Target, the ribonuclease VapC from a Chloroflexia bacterium: MRYVLDTSVVSELRLDNPNQNVWQWSTNVAEESVSISVVTIAEIRSGIVRLPAGKRRQALELWLDRDVRERFRGRILGIDEVVADVCGQLLGQRHVTPAVRRIMDFWIAAIAKHHGLTLVTKNVRDFQDLDVPIINPWTEEATS

Starting design, a 79-residue minibinder: MSAEEIAKEVTEAVKKAMEELGKKLGFTKMKFKPYERREEDDKYVTLRLTFRVFYEDDKGKRAMVELFATVRLPRRGRQ

The predicted pose of the binder on its target:
């Protein structure tokens, strides 16, 4: 286990024409080395619930409930007491309370930090101040 | 025959079938990525298999297929 993917990465490969660098990164990375977090489950479900009822919403529900869950079975990282303590340390190292919208970023960073993982995301700026290793597969070309 | 031996045979059979499918559909490149997760309880050895198959044609058109399989065998006899 080396990587935790954020929602941007998981969602990109569902697109009809995914970014070429993300596609290449995904084809080259060892499957056993990648994980997701429960925050990604929550974010994907939130996006699905905002859609009107219909075939598109139903297809995304099946994708989440069957494909994503089965692919990452045993590799969906949760939040327990230890992760919560790490998250509290990240929050407490700041002199001002972060905006509420950023709390999910702190939880993802805490999970990555606790497990010693590199966070894989399109949104490097959202995590640069959280002291975790980050890669952005949109800008990093996979060569092998 | 062990669960691991069966999983190996399944993986090889799936790879061959996906190669044939890719050719039939006009794809010229395939990358086959198997993943295996082992579970065991008092009664069974279970191997959960995931196959991610990436296709590309000569024009850069891309497709991905995911397949899931379960190999479950009783544990070997006990004394």
């Amino acid at each position: 286990m080396r990587y935790v993917l954020d929602t941007s990465v998981v969602s990109e490969l569902r697109l009809d024409n995914p970014n070429q660098n993300v596609w290449q990164w995904s084809t080259n990375v060892a499957e056993e080395s990648v994980s997701i977090s429960v925050v990604t489950i929550a974010e994907i479900r939130s996006g699905i619930v905002r859609l009107p009822a219909g075939k598109r919403r139903q297809a995304l529900e099946l994708w989440l409930d069957r494909d994503v869950r089965e692919r990452f079975r045993g590799r969906i990282l949760g939040i327990d007491e230890v992760v919560a303590d790490v998250c509290g340390q990240l929050l407490g190292q700041r002199h001002v309370t972060p905006a509420v919208r950023r709390i999910m970023d702190f939880w993802i960073a805490a999970i990555a930090k606790h497990h010693g993982l590199t966070l894989v995301t399109k949104n490097v700026r959202d995590f640069q101040d959280l002291d975790v290793p980050i890669i952005n597969p949109w800008t990093e070309e996979a060569t092998s | 025959m062990s669960a691991e031996e069966i999983a190996k045979e399944v993986t090889e059979a799936v790879k061959k079938a996906m190669e044939e499918l890719g050719k039939k559909l006009g794809f010229t490149k395939m990358k086959f990525k198997p993943y295996e997760r082992r579970e065991e309880d008092d009664k069974y050895v279970t191997l959960r298999l995931t196959f991610r198959v990436f296709y590309e044609d000569d024009k850069g058109k891309r497709a991905m297929v995911e397949l899931f399989a379960t190999v479950r065998l009783p544990r070997r006899g006990r004394q």

The site ran from target Leu13 through the Asp16–Asn19 loop and the helix bearing Trp23, Ser26 and Thr27 to Glu31 and Glu32. It also took in a charged patch of Asp67, Glu70, Arg71, Arg73 and Arg75. The binder faced it with three β-strands. All structures and binding outcomes here came from computation, and none was measured.

## Step 1: Met64Leu

Binder Met64, on the third strand, rested against target Trp23. Met64Leu raised predicted affinity by a large margin and became the parent sequence. Leucine touched the same tryptophan, so the contacts did not explain the gain, though a less flexible hydrophobic side chain may have suited the position.

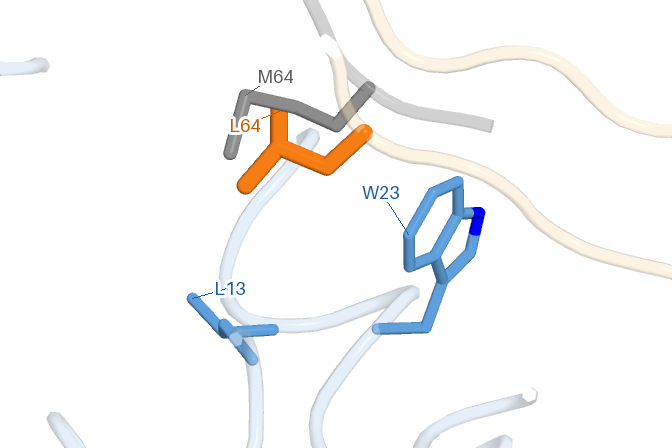
Met64Leu near target Leu13 and Trp23, with the old side chain gray, the new one orange and target residues blue. The close-ups each come from a single predicted structure, whose polar contacts are dashed; the text follows the consensus of the predictions, so the two can differ.

## Step 2: Ala63Lys

Neighboring Ala63 only grazed target Trp23. With Ala63Lys, the binder ended up binding better in the prediction, and the mutation was kept. Lysine formed a salt bridge with target Asp16, and its backbone hydrogen-bonded to Trp23. Binder Lys61 and Arg62 gained contacts with target Asn17, while Leu64 eased off Trp23. The new charge pair probably helped anchor the strand to the loop.

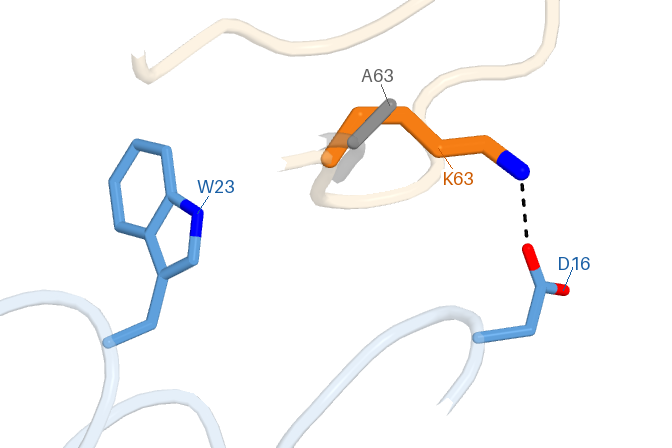
Ala63Lys with target Asp16 and Trp23.

## Step 3: Lys15Glu

Lys15, in the binder's first helix, had no lasting target contact. The model indicated essentially unaltered binding for Lys15Glu, and the parent sequence stayed. Glutamate made no steady contact either, so the charge reversal was probably too remote to matter.

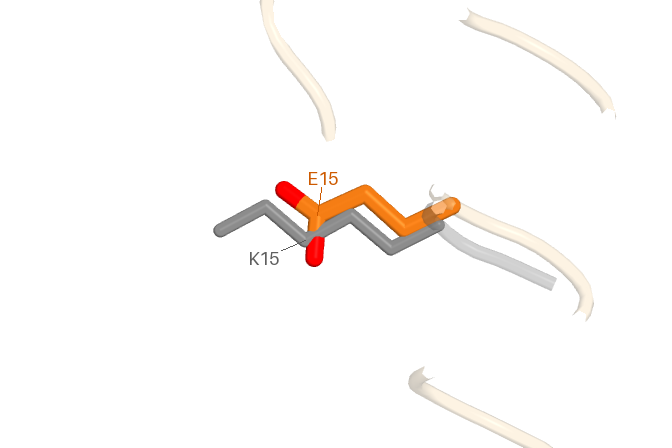
Lys15Glu, with no target residue close enough to draw.

## Step 4: Glu36Ser

Glu36 lay on the first strand without engaging the target. The predicted verdict on Glu36Ser was neutral, and it was not adopted. Serine also stayed clear, and a lost contact between binder Arg37 and target Gly74 apparently cost little.

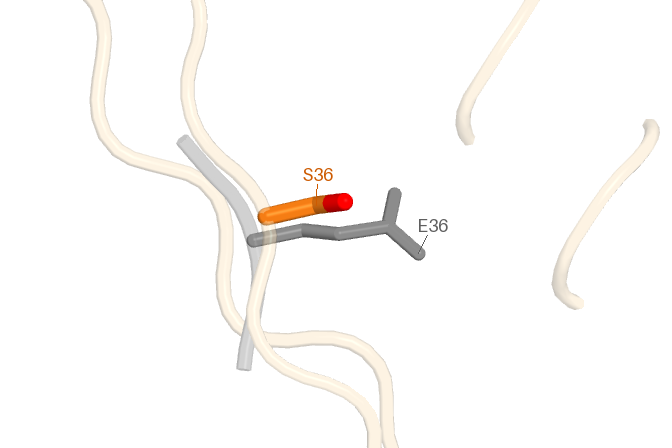
Glu36Ser, with no target residue in drawing range.

## Step 5: Tyr35Arg

Tyr35, also on the first strand, lay against target Glu31, Glu32 and Arg75 and hydrogen-bonded to Arg75. Against the parent sequence, the Tyr35Arg variant was predicted to bind far more weakly and was dropped. Arginine still reached Glu31 and Arg75 but lost Glu32 and the hydrogen bond. Removing the ring and placing a positive charge beside Arg75 likely outweighed any attraction to the glutamates.

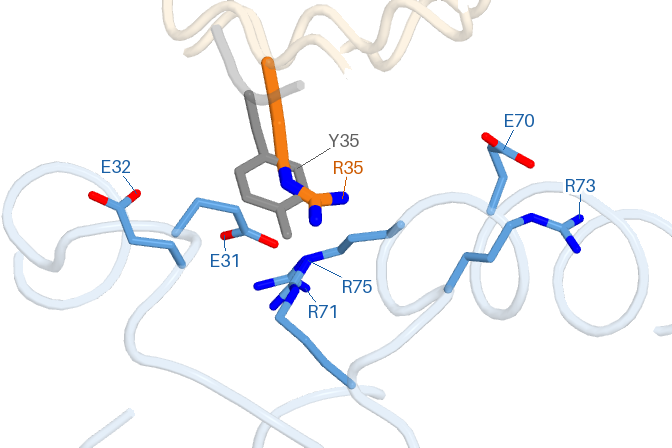
Tyr35Arg among target Glu31, Glu32, Arg71 and Arg75.

## Step 6: Lys33Leu, Arg52Gly, Tyr55Arg and Lys63Asp

Binder Lys33 hydrogen-bonded to the target backbone at Ser26, Thr27 and Val29. On the second strand, Arg52 formed a salt bridge with target Glu31 and Tyr55 brushed Trp23, while Lys63 paired with target Asp16. When the four mutations were modeled together, the complex was strongly destabilized, and the set was rejected. The variant could not be placed reliably on the target. Losing several polar anchors was a plausible cause, but no single mutation could be blamed.

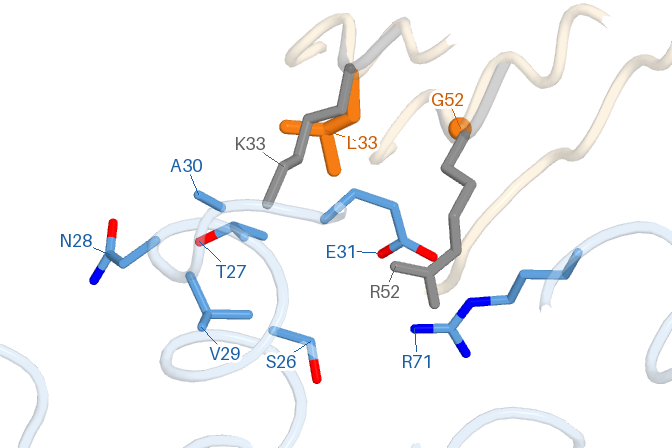
Lys33Leu and Arg52Gly, laid onto the parent sequence's pose, near target Ser26–Glu31 and Arg71.

## Step 7: Arg38Ala

Arg38, on the first strand, had no persistent partner on the target. Arg38Ala left predicted affinity about unchanged and was not kept. Alanine likewise made no contact. A salt bridge appeared between binder Arg48 and target Glu70, and Arg37 lost Gly74, with no evident net effect.

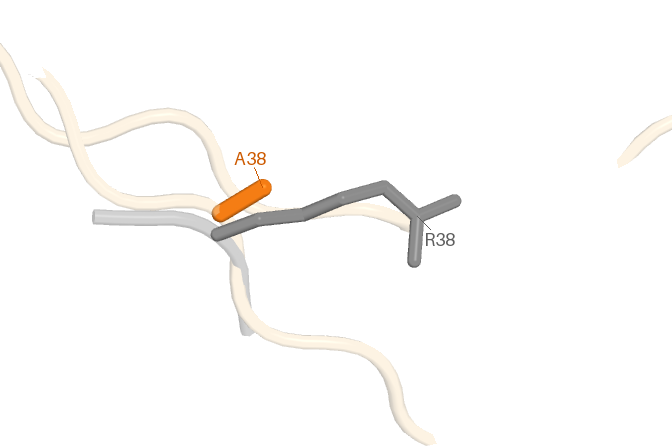
Arg38Ala, with no target residue near enough to show.

## Step 8: Leu64Val

By now binder Leu64 made only glancing contact with target Leu13. With Leu64Val, the binder was expected to bind about as well as before, so leucine stayed. Valine lightly touched Leu13 and Trp23, suggesting that either branched hydrophobic side chain could serve.

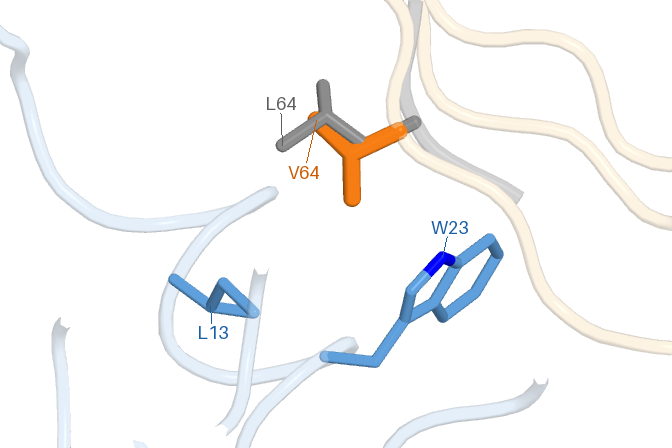
Leu64Val beside target Leu13 and Trp23.

## Step 9: Tyr35Phe

Tyr35Phe removed the hydroxyl from the binder ring that covered target Glu31, Glu32 and Arg75. The model showed binding largely unaltered, and tyrosine was retained. Phenylalanine touched all three residues without the hydrogen bond to Arg75. Taken with Tyr35Arg, this suggested that the ring mattered more than its hydroxyl.

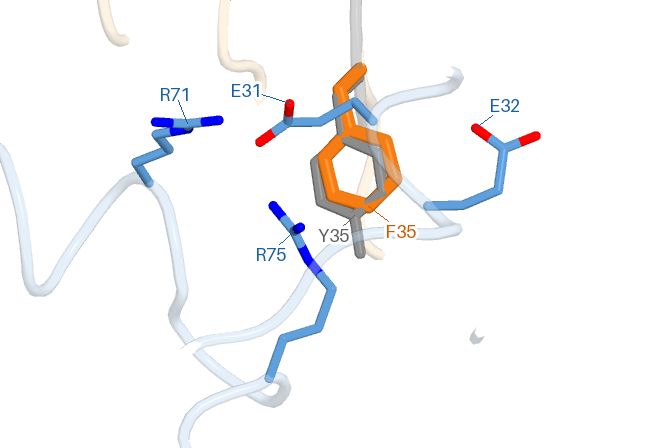
Tyr35Phe with target Glu31, Glu32, Arg71 and Arg75.

## Step 10: Phe68Ile

Phe68, on the third strand, spanned target Asp67, Glu70 and Arg71. The computed verdict on Phe68Ile was a large loss, and it was discarded. Isoleucine reached only Glu70, and binder Lys33 lost its hydrogen bond to target Ser26. Charged side chains have nonpolar stems, and a broad ring probably covered these better than isoleucine could.

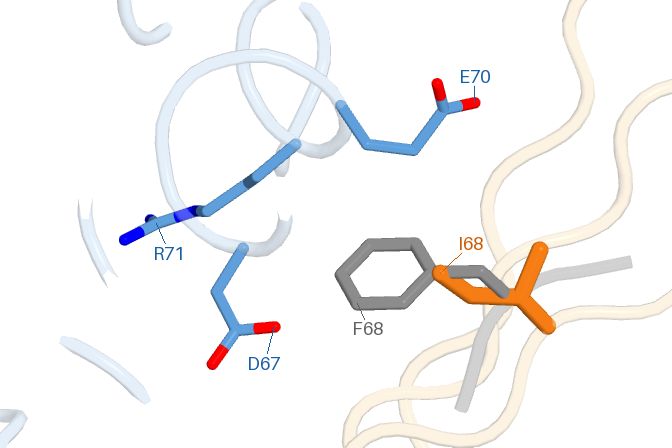
Phe68Ile facing target Asp67, Glu70 and Arg71.

## Step 11: Arg62His

Binder Arg62 hydrogen-bonded to target Asn17 through both side chain and backbone, bonded to the Pro18 backbone, and lay along Gln20 and Trp23. The Arg62His variant was predicted to bind more weakly than the parent sequence, which stayed. Histidine still touched Pro18, Gln20 and Trp23 but made none of those hydrogen bonds, and binder Lys63 lost its bond to Trp23. It probably lacked arginine's reach and array of donors.

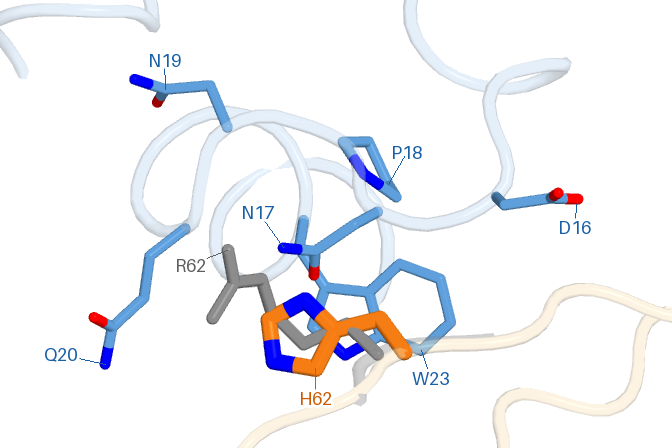
Arg62His beside the target's Asp16–Gln20 stretch and Trp23.

## Step 12: Lys61Thr

Binder Lys61 leaned on target Asn17. When Lys61Thr was modeled, the complex was about as stable as before, and lysine was retained. Threonine only skimmed Asn17, and binder Arg62 and Lys63 each lost a hydrogen bond. New contacts from binder Glu56 and Leu64 to target Trp23 may have compensated.

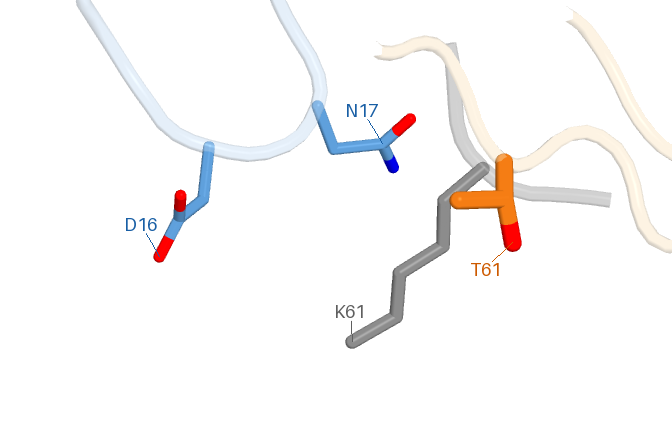
Lys61Thr near target Asp16 and Asn17.

## Step 13: Arg62Glu

Arg62Glu reversed the charge of the binder residue bonded to target Asn17 and Pro18. It lowered predicted affinity sharply and was rejected. Glutamate touched only Pro18 and Trp23, and both flanking binder lysines lost contacts. Like histidine, it gave up the loop hydrogen bonds. It may have fared worse because a carboxylate cannot donate to a backbone carbonyl and interacts poorly with a tryptophan face.

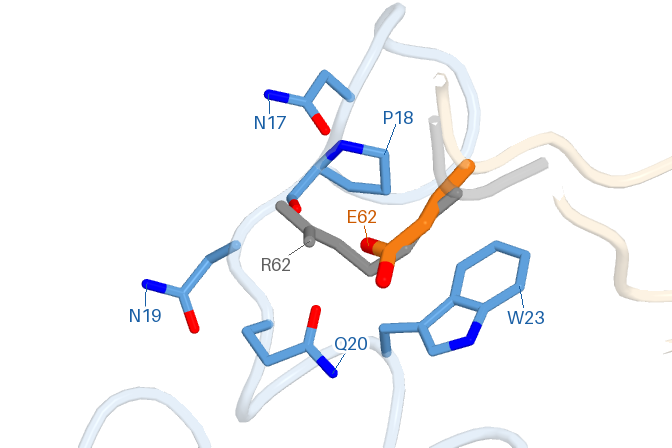
Arg62Glu beside the target's Asn17–Gln20 stretch and Trp23.

## Step 14: Lys15Glu, Lys31Ala, Lys33Arg and Glu66Val

Binder Lys15 was off the interface, Lys31 grazed target Thr27, Lys33 bonded to the target backbone at Ser26, Thr27 and Val29, and Glu66 sat near the like-charged target Asp67. With all four mutations, the binder ended up binding better in the model, and this became the parent sequence.

Ala31 still grazed Thr27, and Arg33 kept only the Thr27 bond, while binder Arg52 took over the bonds to Ser26 and Val29. Binder Tyr35 lost target Arg75. Val66 made no steady contact but removed the likely repulsion with Asp67. That relief or the rearranged hydrogen bonds may have helped, but only Lys15Glu had been tested alone, with no clear effect.

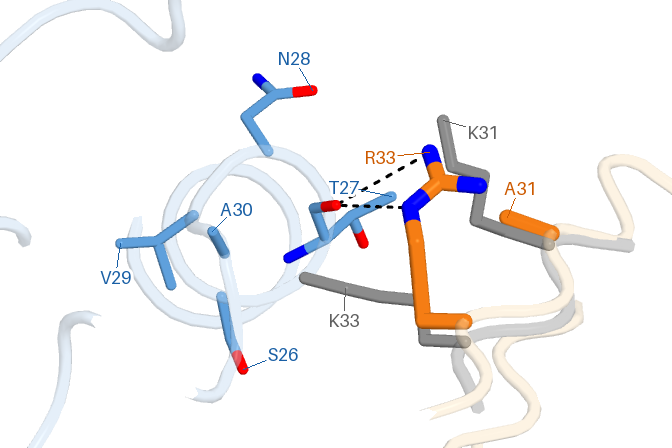
Lys33Arg and Lys31Ala along target Ser26–Ala30.

## Step 15: Arg33Gln, Tyr35Gln, Arg52Phe and Phe68Ile

Binder Arg33 bonded to target Thr27, Tyr35 covered Glu31 and Glu32, Arg52 held Ser26, Val29 and Glu31, and Phe68 spanned Asp67, Glu70 and Arg71. The model indicated severely impaired binding for the four mutations together, and they were dropped. No dependable binding arrangement emerged. Phe68Ile had already been costly alone, but each mutation's share here was unknown.

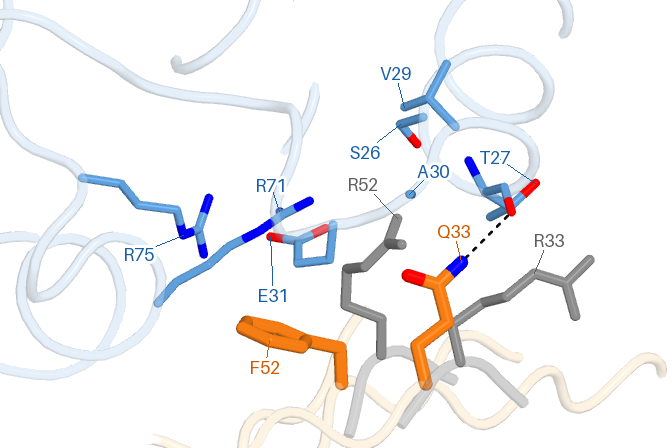
Arg52Phe and Arg33Gln near target Ser26, Thr27, Val29, Glu31 and Arg71.

## Step 16: Arg52Val

Binder Arg52 combined a salt bridge to target Glu31 with backbone bonds to Ser26 and Val29, despite lying near the positive Arg71. The predicted verdict on Arg52Val was a large loss, so arginine stayed. Valine touched Glu31 and Arg71 but made no polar bonds, and binder Phe68 lost target Asp67. Arginine's polar network seemed to be worth much more than any relief from repulsion.

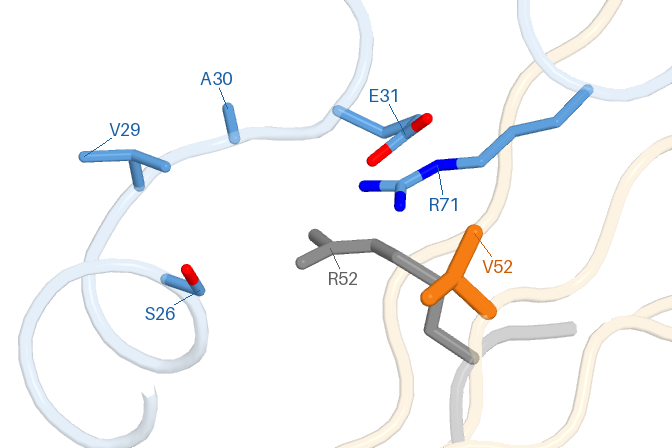
Arg52Val with target Ser26, Val29, Ala30, Glu31 and Arg71.

## Step 17: Arg52Tyr

Arg52Tyr put an aromatic ring in place of the same binder link to target Ser26, Val29 and Glu31. The variant was predicted to bind far more weakly than the parent sequence and was discarded. Its placement was too uncertain for contacts to be read. With valine also disfavored, the position probably needed arginine's charge and hydrogen-bond donors more than bulk.

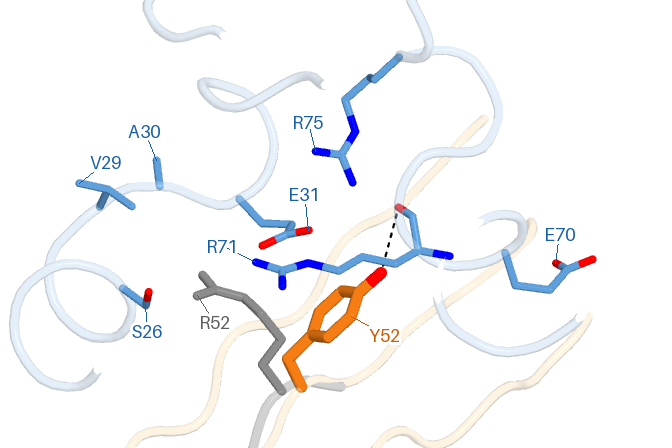
Arg52Tyr near target Ser26, Val29, Glu31, Glu70 and Arg71.

## The resulting design

The best design was the parent sequence from step 14, carrying Lys15Glu, Lys31Ala, Lys33Arg, Ala63Lys, Met64Leu and Glu66Val. It had a confidently modeled interface and was predicted to bind far better than the start.

Final sequence: MSAEEIAKEVTEAVEKAMEELGKKLGFTKMAFRPYERREEDDKYVTLRLTFRVFYEDDKGKRKLVVLFATVRLPRRGRQ

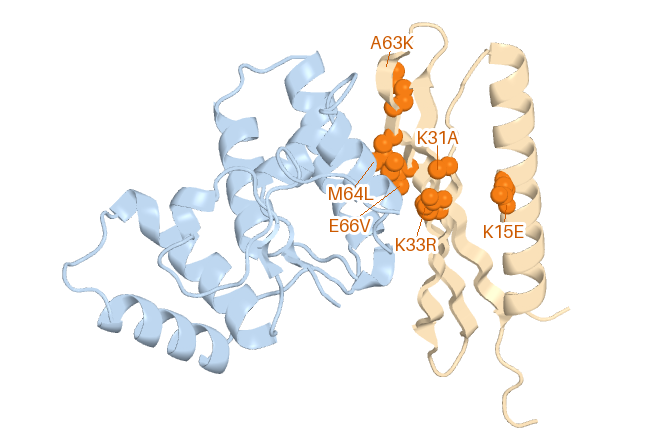
The whole final complex, with the target pale blue, the binder pale orange and side chains that differ from the start as orange spheres.

## What the target wants

The predictions favored two binder arginines as polar anchors: Arg52 for target Glu31 and the Ser26 and Val29 backbone, and Arg62 for the Asn17–Pro18 loop and Trp23. They also favored aromatic rings over the charged surfaces, with tyrosine or phenylalanine at binder position 35 and phenylalanine at 68. Lysine at 63 suited target Asp16, and position 64 did well with leucine or valine. Binder Phe54 lay against target Trp23 but was never varied, while positions 15, 36, 38 and 61 tolerated the mutations tried.

The predictions disfavored arginine at binder position 35, isoleucine at 68, valine or tyrosine at 52, and histidine or especially glutamate at 62. Avoiding an acid at 66, near target Asp67, was consistent with the results but was never tested alone.